# Editing an antibody Fv against the acetylase RimI

Our target is the ribosomal protein S18 acetylase RimI from Paenibacillus: MNMSELKRLIISIEIKALEKTIVDGEGKSHFVDLIRGRIDHLRREADWIHPFDKELPVSRPAMTNLVIRDAAIDDVDMIRDVYRRSSLTNETDHDLIAANPEWLVWDEALLPFAHVAVVDGRIVGFATARPVDDFLELEDLFTDPDWMRQGVASALIADIAQRGVRIEVSANLAKAFYESAGFVVIGVADSPGGPLLRMHREVSKP

Our starting binder is an antibody Fv: VH: EVQLVESGGGLVQPGGSLRLSCAASEITFGRDPMRWVRQAPGKGLEWVSDIRGKIITFYADSVKGRFSISRDNSKNTMYLQMSDLRAEDTAVYYCARHLYVDGRRMQVWGQGTTVTVSS VL: DIQMTQSPASLSASVGDRVTISCQASQDISRSLNWYQHKPGRAPKLLIFDTSTLATGVPSRFSGSGSGTHFTLTISSLQPEDIATYYCLQSYSNPRTFGGGTKVEIK

Co-folded model of the target and the binder:
């Protein structure tokens, strides 16, 4: 069982326990409403966990006119557009996004940690990698929907890896992709939607 | 220089609950990595919990399932919700914030808040 | 869980002495070792991260070395303000774990 499947199982167990609590508390409308609200939240969190475990690794070489560079202040609007467009590609996420509209707005305070993938002056993907302890936390990795599966995400990771620092990520279902990019599983992280897969990419040895 | 202030400590009975707060004078924590560390009387430092990014959290085995770290950026405050408290949770609790300024790594710590779990 | 063992548990030295503190990990942690200074009544302070990199504002008399399972913190010339307890912290894996500490005093 992969970690995304484990996380969905944990959520389903909690929902079943809450549904049993509703049955036991029938007739106490305020109490039942609170429990139903919690169940609705958990179902939205489970839908947010995209099942990437069926996706194949990205095996394409990067496009020849793709440039990776550090983000600049003038890039913020294009980064936000990629972030919004990528976040909207899963229809099951639309209700969750409607309940949490701030999730569509990329936080420009991340700009010092951002790397952009550029084709003909257009940002087609970006990543954020924030220093934590002795490693880089990969917080964002997004490809514009029109440019997916063309090696953009792999190129962003390869560029960040050239910095000679270990990279860690908390991944939902993208295990196969991260493994193809040199990551290995090291454990579990927690989230409101349950445990996430924790992976790292060690520094390349000479 | 201390710019973080912990609060919410106090005396509590075993099995009780407390919520610690860690607040800053700055407008927002954003997604800065943040941490709780504690020191029991006569003991060394012990890592308790981290929060990273928007929602990713980590816990020491000794507190997993009983403690919950969270953050409210609208109030510029990080929390540690402690439940099912035990005598061994008695400690000074420090919060810390990881910063990255001008290409250099920095940490800012609070002065600590004391939790005493006693009958 | 990775256990971190510090030695000595305490030491006394004169101003100007060279002081070395050891930290041993129960498994290979590569270079993922950090050092903290903790003075009574004060918050902990990061001195060194990633084995040997000095944190901002830390005096050059502090240095760190090691890799794998064995690490050292060195104070090249002990000063009165260096009286503190020193802790190592491994950041290779969760849970993050501190060593037991080394209390440094002036004779």
């Amino acid at each position: 069982m992969n970690m995304s499947e484990l996380k969905r199982l944990i959520i389903s167990i909690e929902i079943k326990a809450l549904e049993k609590t509703i049955v036991d508390g029938e007739g106490k409308s305020h109490f039942v409403d609170l429990i139903r609200g919690r169940i609705d939240h958990l179902r939205r969190e489970a839908d947010w966990i995209h099942p990437f475990d069926k996706e194949l690794p990205v095996s394409r070489p990067a496009m020849t006119n793709l440039v990776i560079r550090d983000a600049a202040i003038d890039d913020v609007d294009m980064i936000r557009d990629v972030y919004r467009r990528s976040s909207l590609t899963n229809e099951t996420d639309h209700d969750l996004i409607a309940a949490n509209p701030e999730w569509l707005v990329w936080d420009e305070a991340l700009l010092p940690f951002a790397h952009v993938a550029v084709v003909d002056g257009r940002i087609v993907g970006f990543a954020t990698a924030r220093p934590v302890d002795d490693f880089l936390e990969l917080e964002d990795l997004f490809t514009d929907p029109d440019w997916m599966r063309q090696g953009v995400a792999s190129a962003l990771i390869a560029d960040i890896a050239q910095r000679g620092v270990r990279i860690e990520v908390s991944a939902n279902l993208a295990k196969a992709f991260y493994e193809s990019a040199g990551f290995v599983v090291i454990g579990v992280a927690d989230s409101p939607g349950g445990p996430l897969l924790r992976m790292h990419r060690e520094v390349s040895k000479p | 220089e201390v710019q973080l202030v912990e609060s919410g400590g106090g005396l509590v009975q075993p099995g009780g609950s407390l919520r610690l707060s860690c607040a800053a004078s700055e407008i927002t924590f954003g997604r800065d990595p943040m941490r709780w560390v504690r020191q029991a009387p006569g003991k060394g430092l012990e890592w308790v919990s981290d929060i990273r990014g928007k929602i990713i959290t980590f816990y020491a085995d000794s507190v997993k399932g009983r403690f919950s770290i969270s953050r409210d950026n609208s109030k510029n405050t990080m929390y540690l919700q402690m439940s099912d408290l035990r005598a061994e949770d008695t400690a000074v609790y420090y919060c810390a914030r990881h910063l990255y300024v001008d290409g250099r790594r920095m940490q800012v710590w609070g002065q600590g808040t004391t939790v005493t779990v006693s009958s | 869980d990775i256990q971190m063992t510090q030695s000595p548990a305490s030491l006394s030295a004169s101003v100007g002495d060279r002081v070395t503190i050891s930290c041993q990990a129960s498994q290979d942690i590569s270079r993922s070792l950090n050092w903290y200074q903790h003075k009574p009544g004060r918050a902990p302070k990061l001195l060194i991260f990633d084995t040997s990199t000095l944190a901002t504002g830390v005096p050059s008399r502090f240095s760190g070395s090691g890799s794998g399972t064995h690490f050292t913190l060195t104070i090249s010339s002990l000063q009165p303000e260096d009286i503190a307890t020193y802790y190592c912290l491994q950041s290779y894996s969760n849970p993050r774990t501190f060593g037991g500490g080394t209390k440094v005093e002036i004779k």

The site lies across strands, loops and a helical patch of RimI, and it is rich in charge. At the start, heavy-chain Arg35 and light-chain Arg96 pair with target Asp133, while heavy-chain Arg31, Asp32 and Arg52 pair with target Asp140, Arg130 and Glu137, respectively. Heavy-chain Tyr100 rests against target Phe113 and Pro131.

Every structure and binding outcome here is computed, and none is measured. Numbering runs sequentially along each chain, and we compare each design with the parent, the best design so far.

## Heavy-chain Y59N and light-chain Y92K

We begin with Y59N and Y92K, and predicted binding is reduced. Light-chain Tyr92 lies against target His200 and hydrogen-bonds to Glu202; lysine makes a salt bridge to that glutamate but gives up the packing. Heavy-chain position 59 only grazes the target either way. The bridge may be a poor trade for the ring, though either edit could be responsible. We keep the parent.

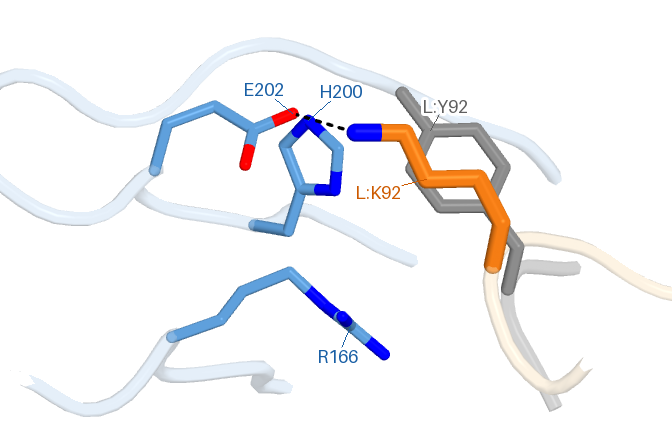
Light-chain Y92K, with the old side chain gray, the new one orange, and target Arg166, His200 and Glu202 blue. Each close-up shows one of several predicted models, with close polar atoms joined by dashes; the discussion ignores those that don't recur across predictions.

## Heavy-chain P33Y and T57I

With P33Y and T57I, predicted affinity falls sharply. In the parent, heavy-chain Pro33 sits against target Arg130 and Val132, and heavy-chain Thr57 shares a backbone hydrogen bond with target Asp190. The edited antibody cannot be placed reliably, so we have no new contacts to explain the loss. Neither edit stays.

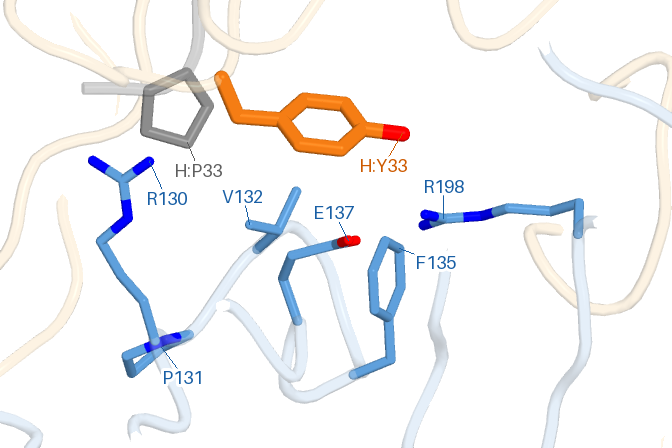
Heavy-chain P33Y, with target Arg130, Val132 and Glu137.

## Heavy-chain K54R and H98F, light-chain Y92L

Together, K54R, H98F and Y92L are predicted to boost binding. Both heavy-chain positions go from marginal to definite contact: Arg54 hydrogen-bonds to target Tyr83 and meets Trp103, while Phe98 covers target Val132 and Asp133. Light-chain Leu92 trades target His200 and Glu202 for packing against Arg166. Fuller contact plausibly helps, but we cannot divide the credit. This becomes the parent.

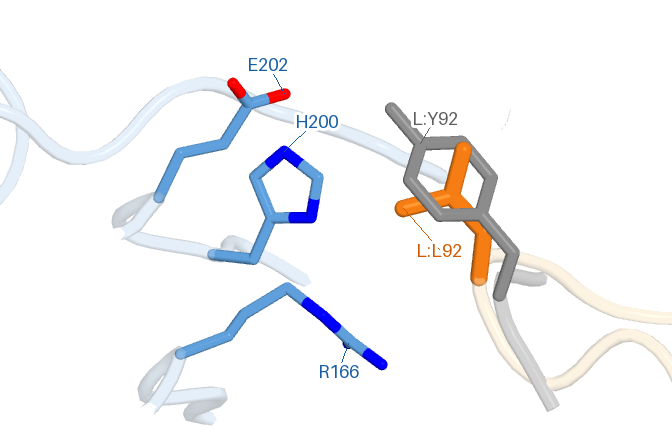
Light-chain Y92L, with target Arg166, His200 and Glu202.

## Heavy-chain R105Q

With R105Q alone, the modelled interface improves. Glutamine keeps the hydrogen bond to the backbone of target Asp133, and packs against that residue instead of Pro131 and Asp134. Elsewhere, heavy-chain Tyr100 gains target Pro112, and heavy-chain Arg52 loses a bridge to target Glu168. A backbone hydrogen bond needs no charge, so a shorter, neutral donor may fit this loop better. We carry it forward.

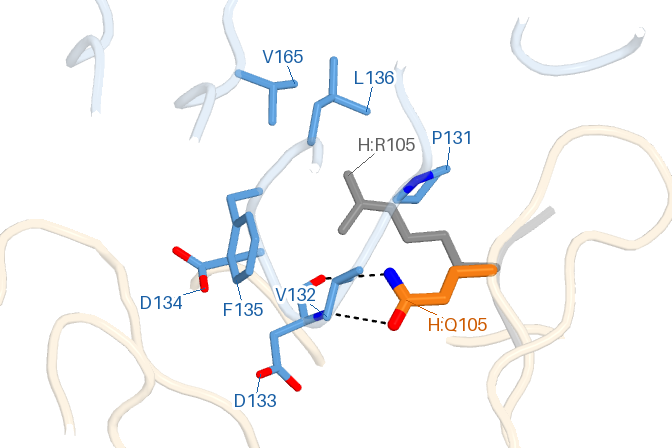
Heavy-chain R105Q, with target Pro131, Asp133 and Asp134.

## Heavy-chain I55G and light-chain S93L

Next come I55G and S93L, and predicted affinity rises. Glycine gives up packing against target Pro192, while leucine reaches target Ile186, where serine had no lasting contact. Heavy-chain Arg52 also gains target Val132, and heavy-chain Arg54 bonds to the backbone of target Glu139. The new hydrophobic pairing is an attractive explanation, although a more flexible heavy-chain loop could contribute. Both edits stay.

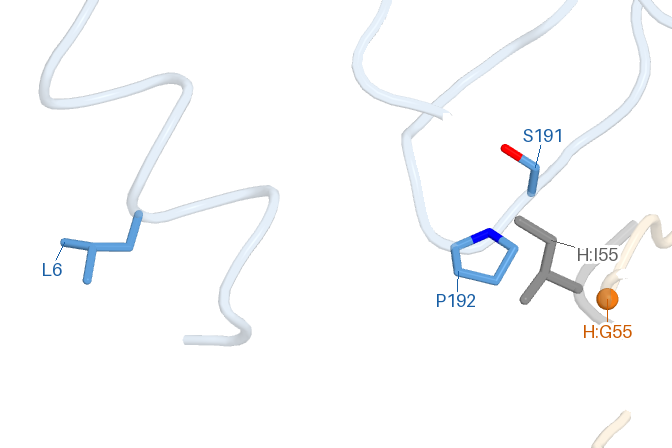
Heavy-chain I55G, with target Ser191 and Pro192.

## Heavy-chain D32Y and light-chain R96N

Under D32Y and R96N, the modelled interface deteriorates badly. The original residues form salt bridges with target Arg130 and Asp133, respectively, and neither replacement holds a contact. The antibody shifts, and heavy-chain Arg31 loses target Leu110, Glu139 and Asp140. Removing both charge pairs at once probably unsettles the orientation, and we return to the parent.

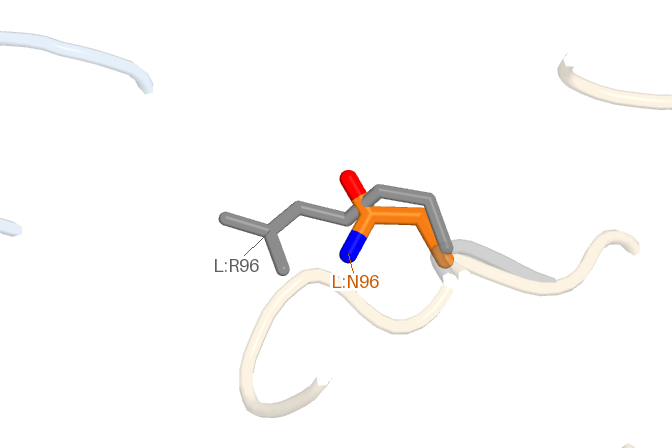
Light-chain R96N, with the old binder laid onto the new pose and no target residue close enough to draw.

## Light-chain N94D

N94D leaves predicted binding essentially unchanged. Neither asparagine nor aspartate engages the target consistently, so the added charge apparently has no partner. The parent stands.

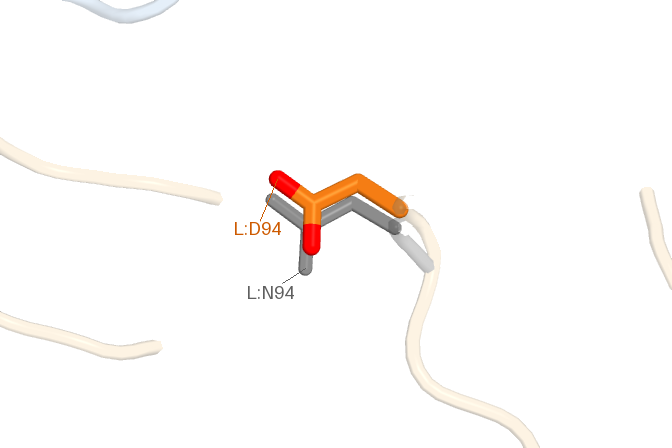
Light-chain N94D, with no target residue close enough to draw.

## Heavy-chain G55S and light-chain L92E

The combination of G55S and L92E is expected to reduce affinity. Serine restores contact with target Pro192. Glutamate replaces packing against target Arg166 with a salt bridge, but also approaches target Glu202, whose like charge may offset the gain. Heavy-chain Ile56 and Tyr100 lose some packing too, so the cause is uncertain. We drop both edits.

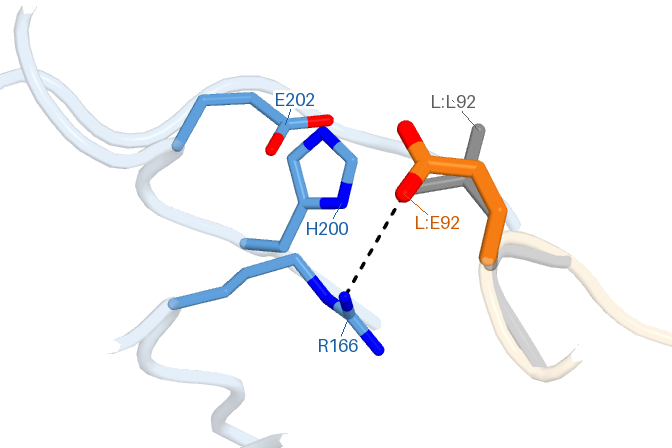
Light-chain L92E, with target Arg166, His200 and Glu202.

## Heavy-chain R54Y and light-chain D50E

Predicted affinity holds about level with R54Y and D50E. Tyrosine gives up the salt bridge to target Asp140, but hydrogen-bonds to it and Tyr83, and lays its ring against target Phe52 and Trp103. Glutamate, like the aspartate before it, touches target Asp134. Aromatic packing may compensate for the lost charge pair. Neither edit is kept.

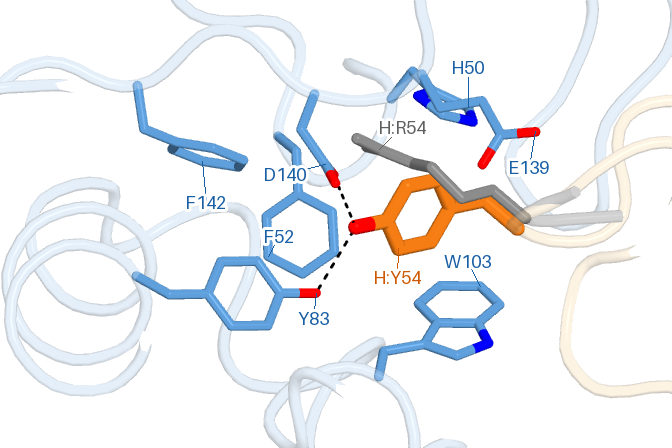
Heavy-chain R54Y, with target Phe52, Tyr83, Trp103 and Asp140.

## Heavy-chain P33Y and R54K

Now P33Y comes with R54K, and predicted binding is about the same. Lysine preserves arginine's links to target Glu139 and Asp140. Tyrosine keeps proline's packing partners and adds target Glu137 and Glu139, but neighbouring heavy-chain Arg31 and Asp32 lose salt bridges, perhaps cancelling the gain. So tyrosine can fit here, and its earlier failure may reflect T57I or the different parent. We adopt neither edit.

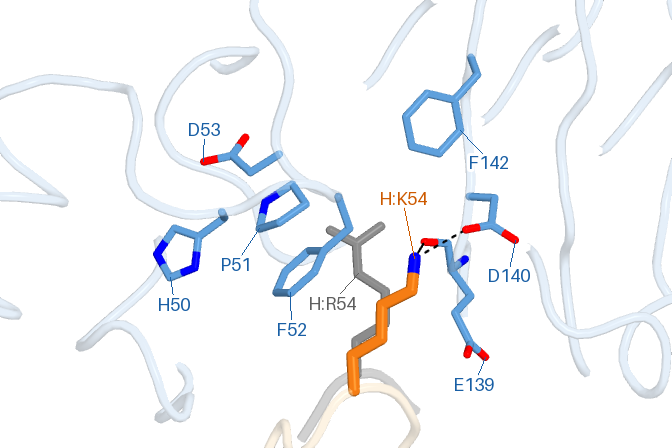
Heavy-chain R54K, with target Phe52, Glu139 and Asp140.

## Heavy-chain G53P and F98M, light-chain R96Y

G53P, F98M and R96Y make little difference to predicted affinity. All three new residues merely brush the target, sacrificing phenylalanine's packing and arginine's bridge to target Asp133. Heavy-chain Arg31 changes partners, and heavy-chain Ile56 gains target Leu196. The contacts do not readily explain this tolerance, but that light-chain bridge appears dispensable here. The parent remains.

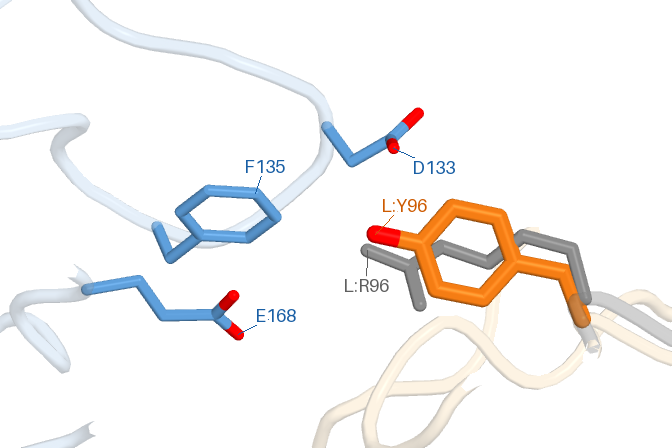
Light-chain R96Y, with target Asp133, Phe135 and Glu168.

## Light-chain L92R

With L92R, predicted binding is effectively unchanged. Where leucine leans on target Arg166, arginine brings a like charge close to it while bridging to target Glu202. Attraction and repulsion plausibly balance, and we retain leucine.

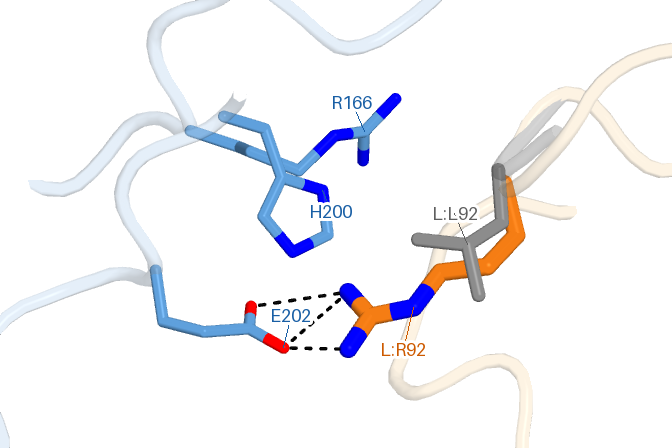
Light-chain L92R, with target Arg166, His200 and Glu202.

## Heavy-chain I56Y and light-chain S32T

I56Y with S32T is predicted to diminish binding. Tyrosine keeps target Ser170 and adds Leu196, while threonine exchanges serine's hydrogen bonds to target Asp134 and Arg166 for packing against Asp134. Among other shifts, heavy-chain Arg31 loses its bridge to target Asp140. Extra bulk at either position may be unwelcome, and we discard the pair.

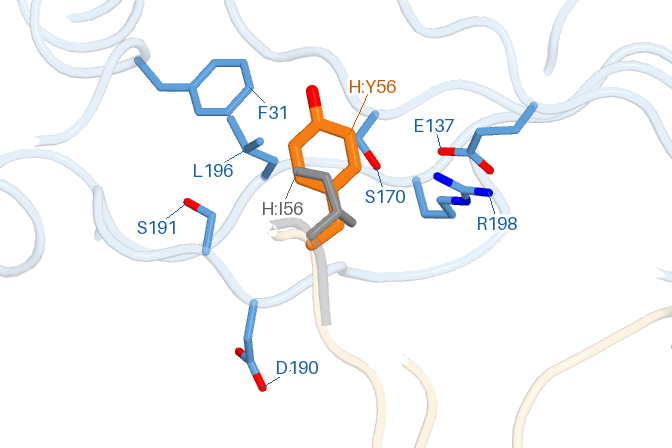
Heavy-chain I56Y, with target Ser170 and Leu196.

## Heavy-chain G30L and G53R, light-chain S32G and F49Y

G30L, G53R, S32G and F49Y are jointly expected to enhance affinity. Where glycine hardly reached the target, heavy-chain Arg53 lies against target Leu110 and bridges to Glu139 and Asp140, taking those acids over from heavy-chain Arg31. Light-chain Tyr49, a framework residue, makes firmer contact with target Asp133. Heavy-chain Leu30 finds no stable partner, and light-chain Gly32 loses serine's hydrogen bonds. The new arginine is a plausible contributor, but no design isolates it. All four edits go forward.

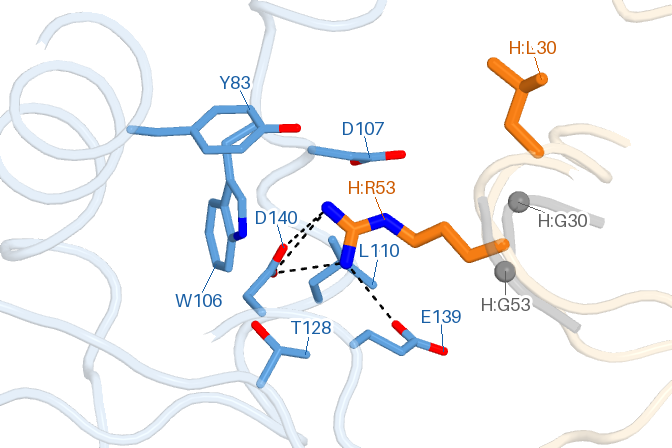
Heavy-chain G53R and G30L, with target Asp107, Leu110, Glu139 and Asp140.

## Heavy-chain R31S

After R31S, predicted affinity scarcely moves. Serine loses arginine's packing against target Asp107, Ala109 and Leu110, but keeps the backbone hydrogen bond to target Arg130 and bonds to it through the side chain too. With heavy-chain Arg53 serving the nearby acids, a long cation here seems optional. We stay with the parent.

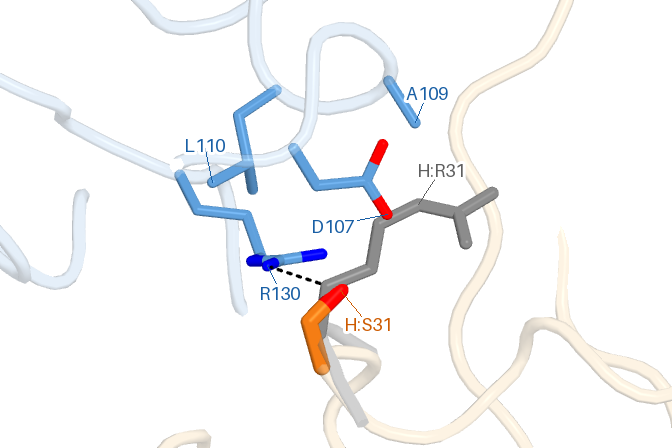
Heavy-chain R31S, with target Asp107, Ala109, Leu110 and Arg130.

## Heavy-chain R54E and Y100D, light-chain L92S

When we combine R54E, Y100D and L92S, predicted binding is greatly reduced. Heavy-chain Glu54 puts negative charge beside target Glu139 and Asp140, where arginine offered a salt bridge and hydrogen bonds. Heavy-chain Asp100 keeps target Phe113 but loses Pro131, and light-chain Ser92 only skims target Arg166. Repulsion and lost packing probably compound each other. None of these edits is kept.

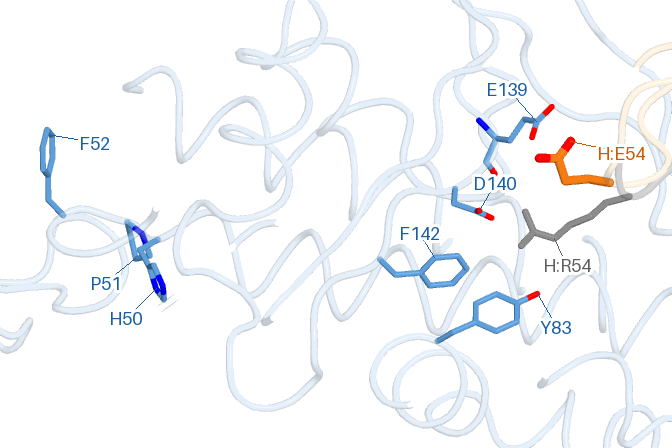
Heavy-chain R54E, with target Tyr83, Glu139 and Asp140.

## Light-chain D50A

D50A has no clear effect on predicted binding. Alanine still touches target Asp134 and removes the like-charge pairing, but light-chain Arg31 loses its hydrogen bond to the backbone of target Gly164. The two effects may cancel, and the parent stands.

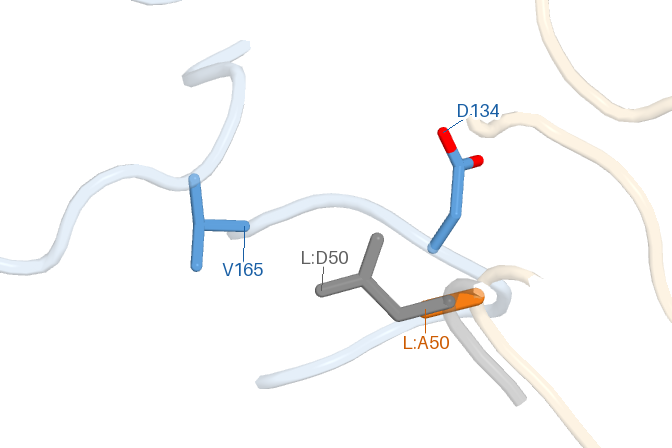
Light-chain D50A, with target Asp134 and Val165.

## The edits carried forward

The best design carries heavy-chain G30L, G53R, K54R, I55G, H98F and R105Q, with light-chain S32G, F49Y, Y92L and S93L. Its predicted binding is far better than at the start, and its interface is modelled with confidence.

Here is its sequence: VH: EVQLVESGGGLVQPGGSLRLSCAASEITFLRDPMRWVRQAPGKGLEWVSDIRRRGITFYADSVKGRFSISRDNSKNTMYLQMSDLRAEDTAVYYCARFLYVDGRQMQVWGQGTTVTVSS VL: DIQMTQSPASLSASVGDRVTISCQASQDISRGLNWYQHKPGRAPKLLIYDTSTLATGVPSRFSGSGSGTHFTLTISSLQPEDIATYYCLQSLLNPRTFGGGTKVEIK

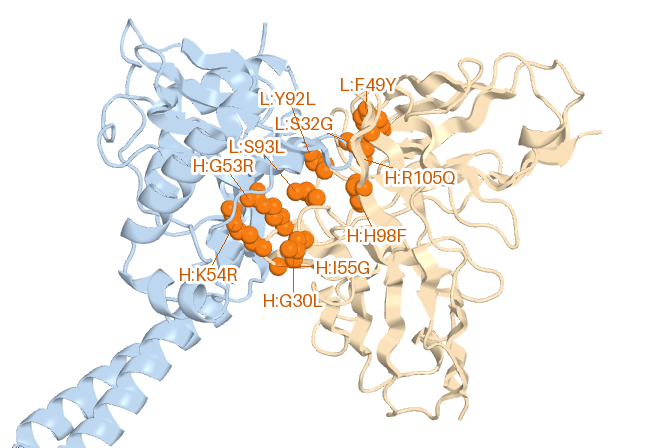
The whole final complex, with the target pale blue, the binder pale orange and side chains that differ from the start as orange spheres.

So what does RimI want? The predictions favor positive charge facing its acids: heavy-chain Arg53 and Arg54 at target Glu139 and Asp140, heavy-chain Arg52 at target Glu137, and heavy-chain Arg35 and light-chain Arg96 at target Asp133. Alongside other edits, heavy-chain position 54 also accepts lysine or tyrosine.

Around those charges, they favor neutral glutamine at heavy-chain position 105, the only gain traced to a single edit. Nonpolar packing completes the modelled interface, with heavy-chain Phe98 on target Val132, heavy-chain Tyr100 on target Phe113 and Pro131, and light-chain Leu93 on target Ile186.

The warnings come mostly from combined edits. The predictions argue against an acid at heavy-chain position 54, replacing heavy-chain Asp32 and light-chain Arg96 together, or enlarging heavy-chain position 56 and light-chain position 32 together. And at light-chain position 92, between target Arg166 and Glu202, no design with either charge improves predicted binding, so look at the neighbours before trusting a new salt bridge.